# Shaping a minibinder for an archaeal Sm-like protein

The target is the putative snRNP Sm-like protein of Pyrococcus abyssi.

Target sequence: MAERPLDVIHRSLDKDVLVILKKGFEFRGRLIGYDIHLNVVLADAEMIQDGEVVKRYGKIVIRGDNVLAISPTEE

Starting binder: GGKKMKLVEISLKAEEDGEEIVYGVLEDVPEDDEEALKKILKKDVKEARKFLLKMGLVKDPNFKMEVTVKDQ

Modelled complex:
């Protein structure tokens, strides 16, 4: 049986992730929360454009409908 | 010309215990349509407030939230 998407995300709690959004926006940060709609909460987050950090956040929530992919960077 | 869409970054900012919390969303909105933008912002503010309280990121249900919109 294929692993459920929320189980993959749950295993990434408290770990660094890369969140890829539509239109070429990316965020890197520590995943500290999520819900069933794939809204995610990142701590110590950085917005990345063209391979460069352009903004930093203490905590940022990314609405799930903007998320194309979530990729663990630690494991 | 015809109606054009633009991409905007909506940042909804709150604070808890001296720490800033941002709720970020990308929206496609019609250019030069203030009424459409207001409707989108109202919906996004409502969803952001609900999520921030549900997740315990803010505690006071009457917390203040600052809204900024940037064209991309």
């Amino acid at each position: 049986m294929a692993e459920r998407p929320l189980d993959v995300i749950h295993r990434s709690l408290d770990k660094d992730v890369l969140v890829i959004l539509k239109k070429g926006f990316e965020f890197r940060g520590r995943l500290i929360g999520y819900d069933i709609h794939l809204n995610v909460v990142l701590a110590d987050a950085e917005m990345i454009q063209d391979g460069e950090v352009v903004k930093r956040y203490g905590k940022i929530v990314i609405r799930g409908d903007n998320v194309l992919a979530i990729s663990p960077t630690e494991e | 010309g015809g109606k054009k869409m633009k991409l905007v970054e909506i940042s909804l900012k709150a604070e808890e215990d001296g720490e800033e919390i941002v709720y970020g969303v990308l929206e496609d909105v019609p250019e030069d349509d203030e009424e459409a933008l207001k409707k989108i912002l109202k919906k996004d503010v409502k969803e952001a407030r609900k999520f921030l309280l549900k997740m315990g990121l803010v505690k006071d249900p009457n917390f203040k939230m600052e809204v900024t919109v940037k064209d991309q």

Every structure and every effect on binding described here is predicted by computer, not measured.

## The binder's second strand and neighboring helix

Binder Leu26 rests against target Lys22 and Phe25 and makes a backbone hydrogen bond to target Asn66. Binder Asp28 grazes target Lys22 and Lys23, while binder Glu34 has no partner. Is this binder improved by L26E+D28L+E34D?

It appears not; predicted binding worsens sharply, and no reliable bound arrangement emerges. A charge beside target Phe25 may be costly, but there are no contacts to inspect.

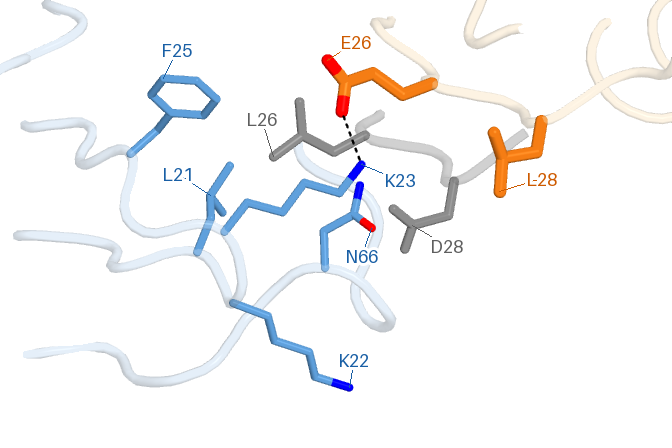
L26E+D28L near target Lys22, Phe25 and Asn66, with old side chains gray, new ones orange and target residues blue. Throughout, dashed lines are the polar contacts of just the one model drawn; only those that persist from model to model count as bonds in the text.

Binder Glu19 and Asp44 form salt bridges with target Lys59 and Arg63, respectively; binder Lys43 has no lasting contact. How would you describe the impact of E19D+K43E+D44I on binding?

Negative, the prediction suggests. Both bridges vanish. Binder Ile44 only brushes target Arg63 and cannot balance its charge, which probably contributes.

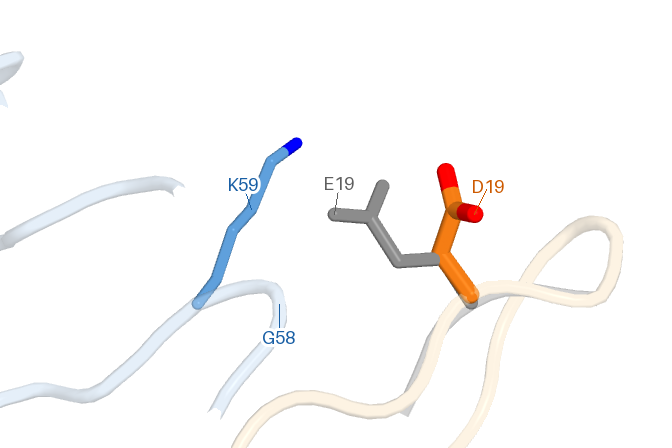
E19D beside target Gly58 and Lys59.

Binder Phe51 reaches from the helix to target Asp35, Asn39, Val41 and Val61, while binder Glu9 skims target Met47 and Tyr57. Does E9D+D28W+K43F+F51N undermine what the template, our best design so far, already does well?

Yes, it badly undermines predicted binding. Binder Asn51 just reaches target Asn39, and the other new residues touch little or nothing. Losing the ring's cover over two valines is a plausible cause, though four mutations arrive together.

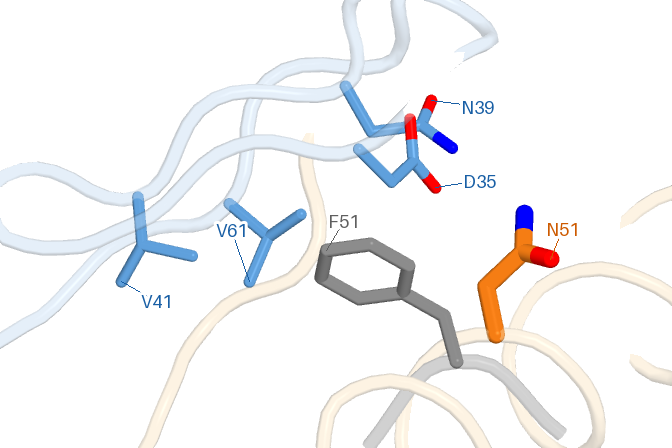
F51N among target Asp35, Asn39, Val41 and Val61.

Binder Val22 lies against target Tyr57 and Ile60, pairing its backbone with target Lys59 and Val61. Can E19A+V22W+D44Q, which also replaces two bridging acids, be regarded as beneficial?

No, it is predicted to be highly detrimental. Binder Trp22 keeps the valine's contacts, but Ala19 has none. Target Arg63 gets a hydrogen bond from binder Gln44 while losing its bridges to binder positions 27 and 44, so weaker charge pairing may be responsible.

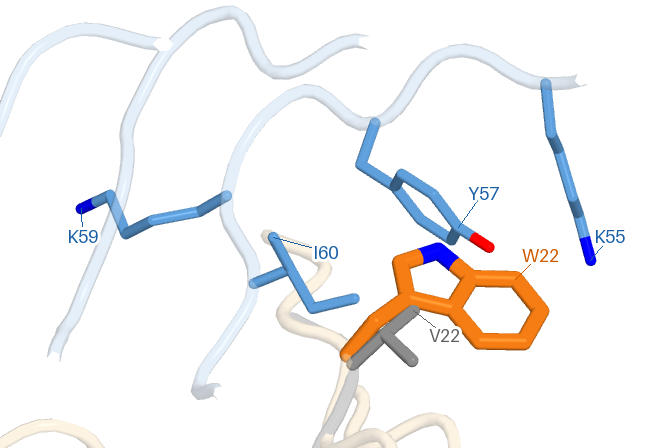
V22W beside target Tyr57, Lys59 and Ile60.

Binder Ile21 leans on target Lys59, whereas binder Glu15 and Lys54 have no stable partners. True or false: E15V+I21V+K54R strengthens binding.

True, predicted binding improves slightly, and this becomes the template. Binder Val21 still meets target Lys59, binder Val15 stays free, and binder Arg54 bridges to target Asp35. Arginine's long reach may supply the gain, even as binder Glu19 loses its bridge.

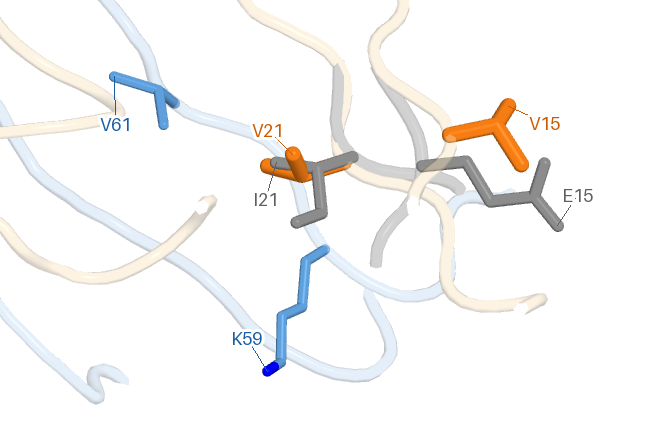
I21V+E15V, with target Lys59 and Val61.

## The binder's ends and the surroundings of target Arg63

Binder Gln72 touches target Phe25 and hydrogen-bonds to target Gln49; binder Lys3 and Ile40 make no regular contact. What happens to binding if we go with K3E+I40T+Q72V?

It is predicted to weaken. Binder Val72 keeps the ring contact without the hydrogen bond, and binder Glu47 loses its bridge to target Arg63. The other new residues remain off the interface, and the contacts leave the cause unclear.

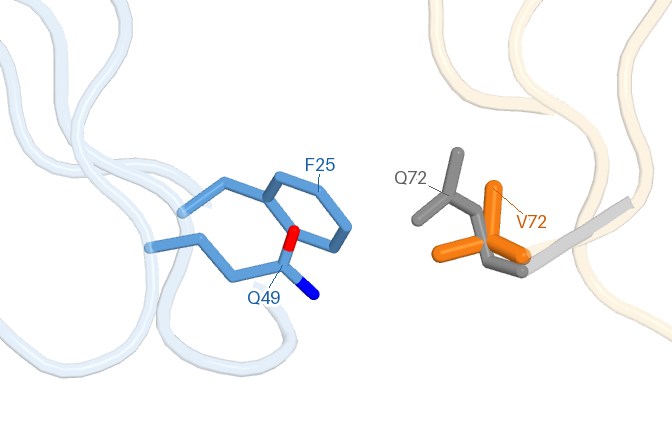
Q72V beside target Phe25 and Gln49.

Binder Val25 and Asp44 both engage target Arg63, while binder Leu26 nestles among target Leu21, Lys22 and Phe25. Is this binder improved by V25L+L26H+D44W?

It appears not; modelled binding worsens greatly. Of those three partners, binder His26 keeps only Phe25. Binder Leu25 and Trp44 lie against target Arg63, which loses two salt bridges. Bulk seems a poor substitute for charge there, and polar histidine a poor substitute for leucine.

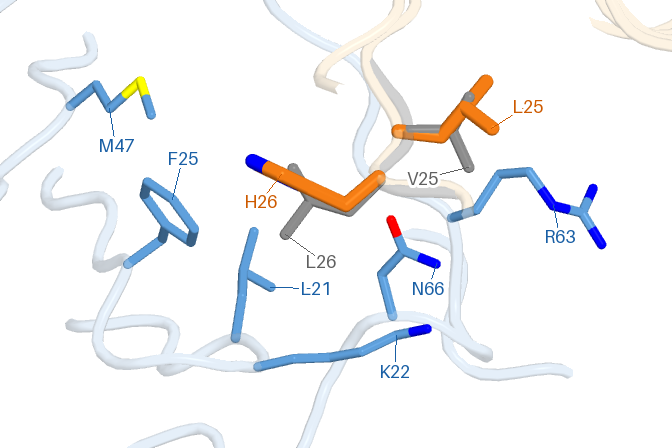
L26H+V25L near target Leu21, Lys22, Phe25 and Arg63.

Binder Tyr23 covers target Val61 and Arg63, binder Asp44 bridges to that arginine, and binder Lys70 is unengaged. How would you describe the impact of Y23F+D44I+K70H?

Most likely negative, by the prediction. Binder Phe23 preserves the tyrosine's contacts, but Ile44 again gives up the bridge. As in the earlier D44I round, binder Glu27 ends up near target Asp65, where like charges may repel.

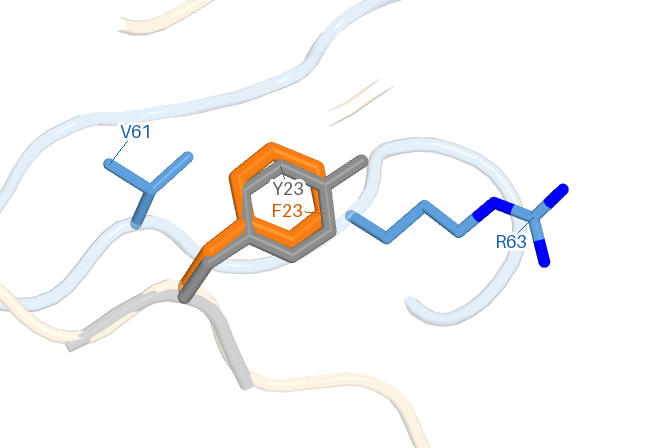
Y23F against target Val61 and Arg63.

In the template, binder Asp28 bridges to target Lys22 and Lys23, and binder Arg54 to target Asp35. Binder Val25 and Gln72 touch target Arg63 and Phe25, respectively. Does V25A+D28E+R54K+Q72V undermine this arrangement?

Yes, computed binding suffers. Binder Ala25 and Val72 keep those neighbors, but Glu28 and Lys54 form no bridges, and Leu26 loses some packing. Conserving charge apparently does not ensure the geometry a bridge needs.

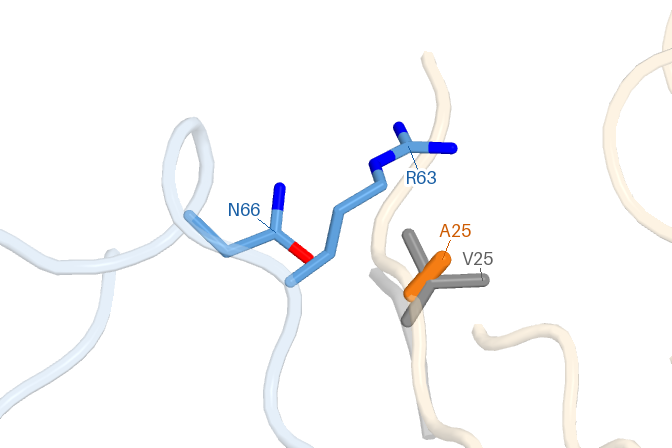
V25A near target Arg63 and Asn66.

## The binder's first two strands

Binder Leu7 contacts target Lys23 and Phe25. Binder Val21, Tyr23 and Glu27 line the target strand from Lys59 to Arg63. Can L7K+V21D+Y23W+E27D be regarded as beneficial for engaging the target?

No, it is expected to be severely detrimental, and the binder cannot be placed with confidence. Charging two nonpolar contact positions could explain this, but no single mutation can be blamed.

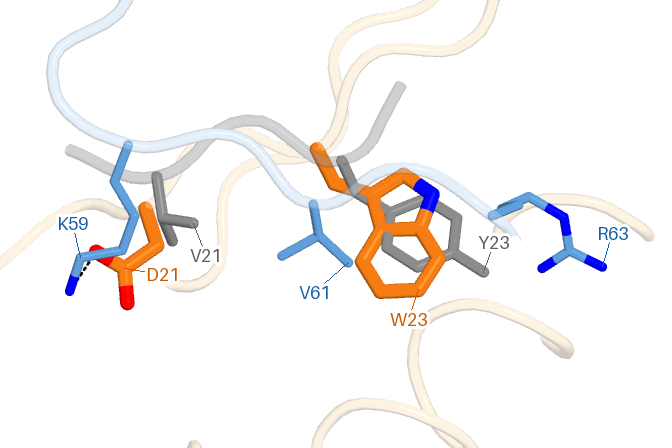
Y23W+V21D with target Lys59, Val61 and Arg63.

Recall that binder Leu7 touches target Phe25, binder Val22 meets target Tyr57 and Ile60, and binder Arg54 pairs with target Asp35. True or false: L7M+V22F+R54H strengthens binding.

False; predicted binding gets weaker. Binder Met7 trades target Phe25 for Lys22, while binder Phe22 finds no additional partners. Binder His54, shorter and mostly neutral, loses the bridge, a likely part of the cost.

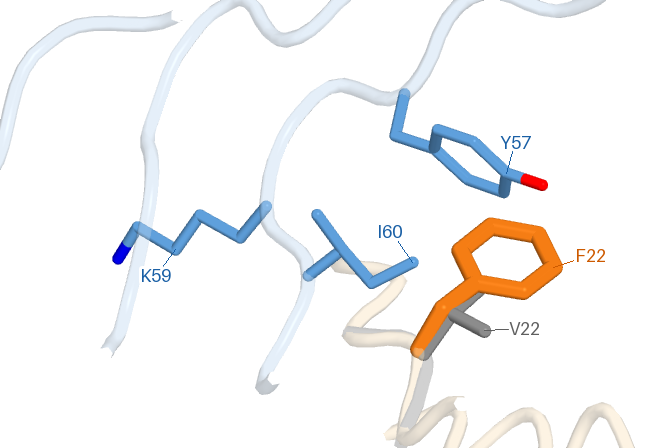
V22F beside target Tyr57, Lys59 and Ile60.

Binder Gly24 offers only backbone hydrogen bonds, to target Val61 and Arg63. Binder Val25 rests on that arginine, and binder Leu7 on target Lys23 and Phe25. What happens if we go with L7M+G24L+V25A?

Predicted binding improves, and all three mutations enter the template. Binder Leu24 reaches target Phe27 and Ile60 while keeping the bond to Val61. Binder Met7 retains the leucine's partners, and Ala25 makes only light contact. Covering a hydrophobic patch that glycine leaves open is an attractive explanation, although this round does not isolate it.

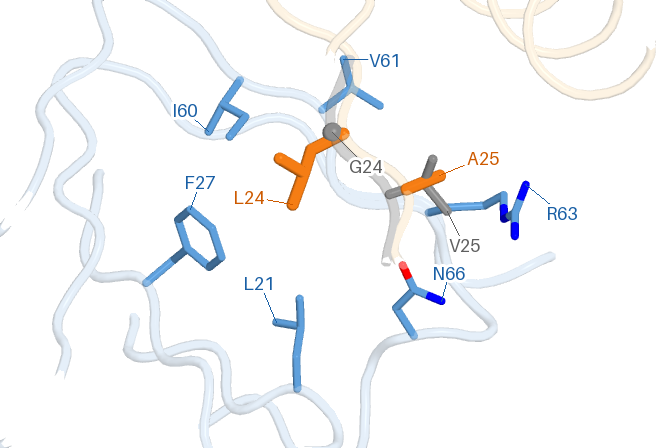
G24L+V25A among target Phe27, Ile60, Val61 and Arg63.

Binder Glu9 hovers at the edge of target Phe25, Met47 and Tyr57; binder Glu35 and Lys46 lack partners. Is this binder improved by E9M+E35K+K46R?

It appears not; predicted binding hardly changes, and the template stays. Binder Met9 settles onto target Phe25 and Met47, while the helix mutations add no contacts. Losses elsewhere, including binder Val22 against target Ile60, may cancel the gain.

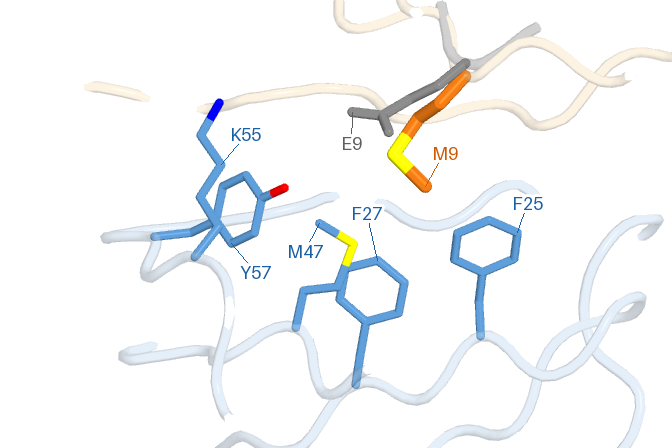
E9M near target Phe25, Met47 and Tyr57.

The template thus still has its loosely engaged Glu9. Binder Glu27 bridges to target Arg63, binder Gln72 now touches only target Phe25, and binder Lys38 is free. How would you describe the impact of E9M+E27D+K38Q+Q72V?

Slightly positive in the prediction, giving a new template. Binder Met9 again covers target Phe25 and Met47, while binder Asp27 and Val72 preserve the existing contacts. Target Arg63 gains packing from binder Ala25 and a backbone hydrogen bond from binder Leu26. Several small gains may be adding up.

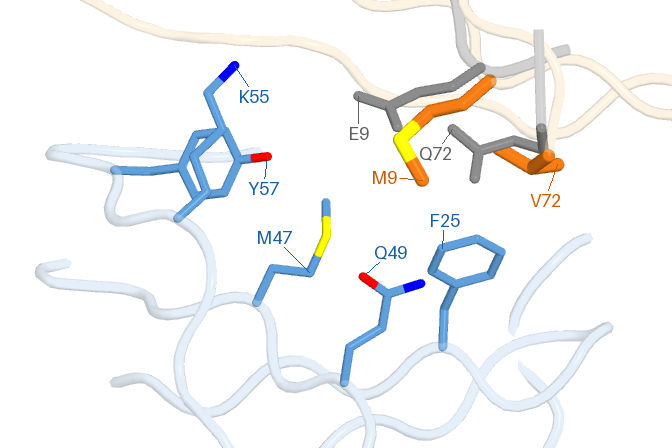
E9M+Q72V near target Phe25, Met47 and Gln49.

## The paired strands and the loop after the binder's helix

Binder Val22 and Tyr23 together cover target Tyr57, Ile60, Val61 and Arg63, and binder Leu57 sits on target Val41. Does V22E+Y23E+L57G undermine what the template does well?

Yes, predicted binding falls steeply. Binder Glu22 and Glu23 bridge to target Lys55 and Arg63, respectively, but binder Asp27 and Asp44 lose their bridges, and binder Gly57 leaves target Val41. The new ion pairs probably cannot repay the lost ones and the reduced hydrophobic cover.

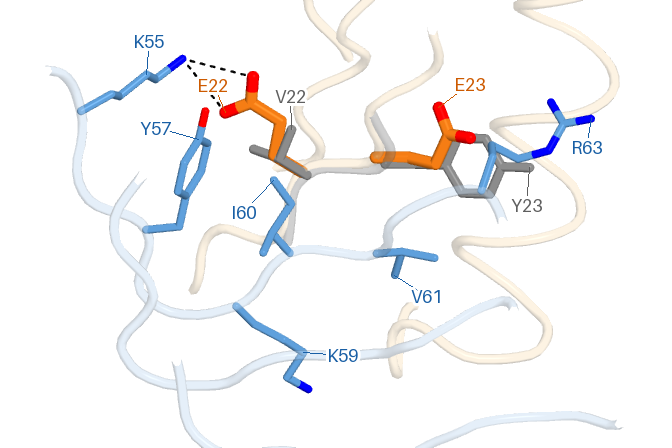
V22E+Y23E beside target Lys55, Tyr57, Val61 and Arg63.

Binder Met7 and Val21 touch target Lys23 and Lys59, respectively, while binder Ala25 and Asp27 engage target Arg63. Can M7L+V21I+A25V+D27E, restoring four starting residues, be regarded as beneficial?

No, it is predicted to be inconsequential, so the template stands. Each position keeps its partner, and binder Ile21 adds target Val61. These conservative swaps seem tolerated, suggesting that the earlier gains arise mainly elsewhere.

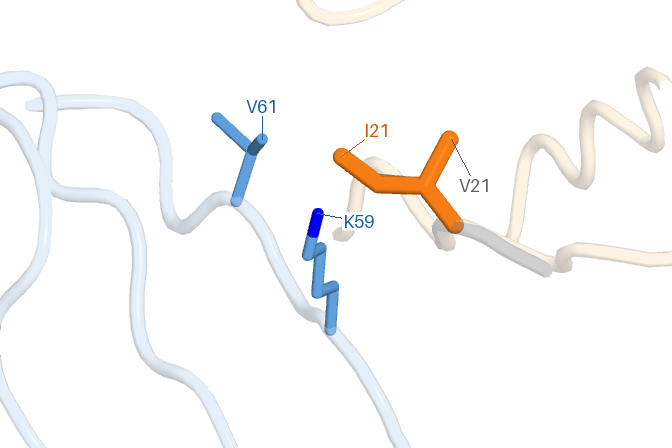
V21I beside target Lys59 and Val61.

## The whole interface

The best design carries L7M+E9M+E15V+I21V+G24L+V25A+E27D+K38Q+K54R+Q72V. It is predicted to bind far better than the starting binder, through a confidently modelled interface.

Final sequence: GGKKMKMVMISLKAVEDGEEVVYLALDDVPEDDEEALQKILKKDVKEARKFLLRMGLVKDPNFKMEVTVKDV

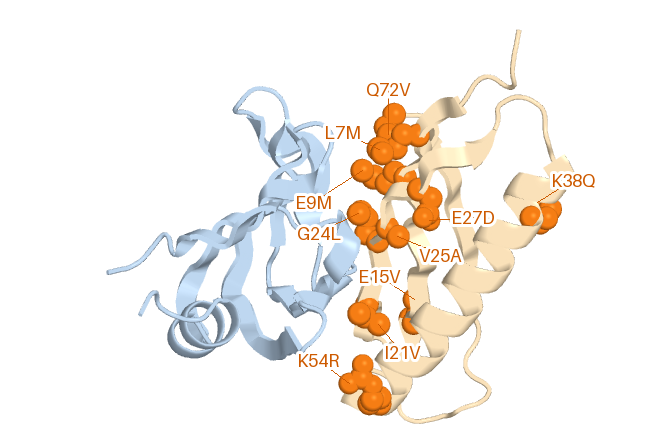
The final complex, with the target pale blue, the binder pale orange and mutated side chains as orange spheres.

What does this target want? The predictions favor a binder strand whose positions 22 and 24 pair with the backbone of target Lys59, Val61 and Arg63. That strand carries hydrophobic side chains: valine at 22, an aromatic ring at 23, leucine at 24 against target Phe27 and Ile60, and leucine at 26 against target Leu21 and Phe25. Binder Phe51 and Leu57 cover the patch around target Val41, while nonpolar residues at binder positions 7, 9 and 72 border target Lys23 and Phe25.

Around this core, the predictions favor binder Asp44 and either acid at 27 facing target Arg63, with binder Arg54 facing target Asp35. Although mutations always come in groups, the pattern argues against charging the strand's hydrophobic positions, putting a large ring at 22, removing the ring at 51, or giving up the salt bridges at 44 and 54.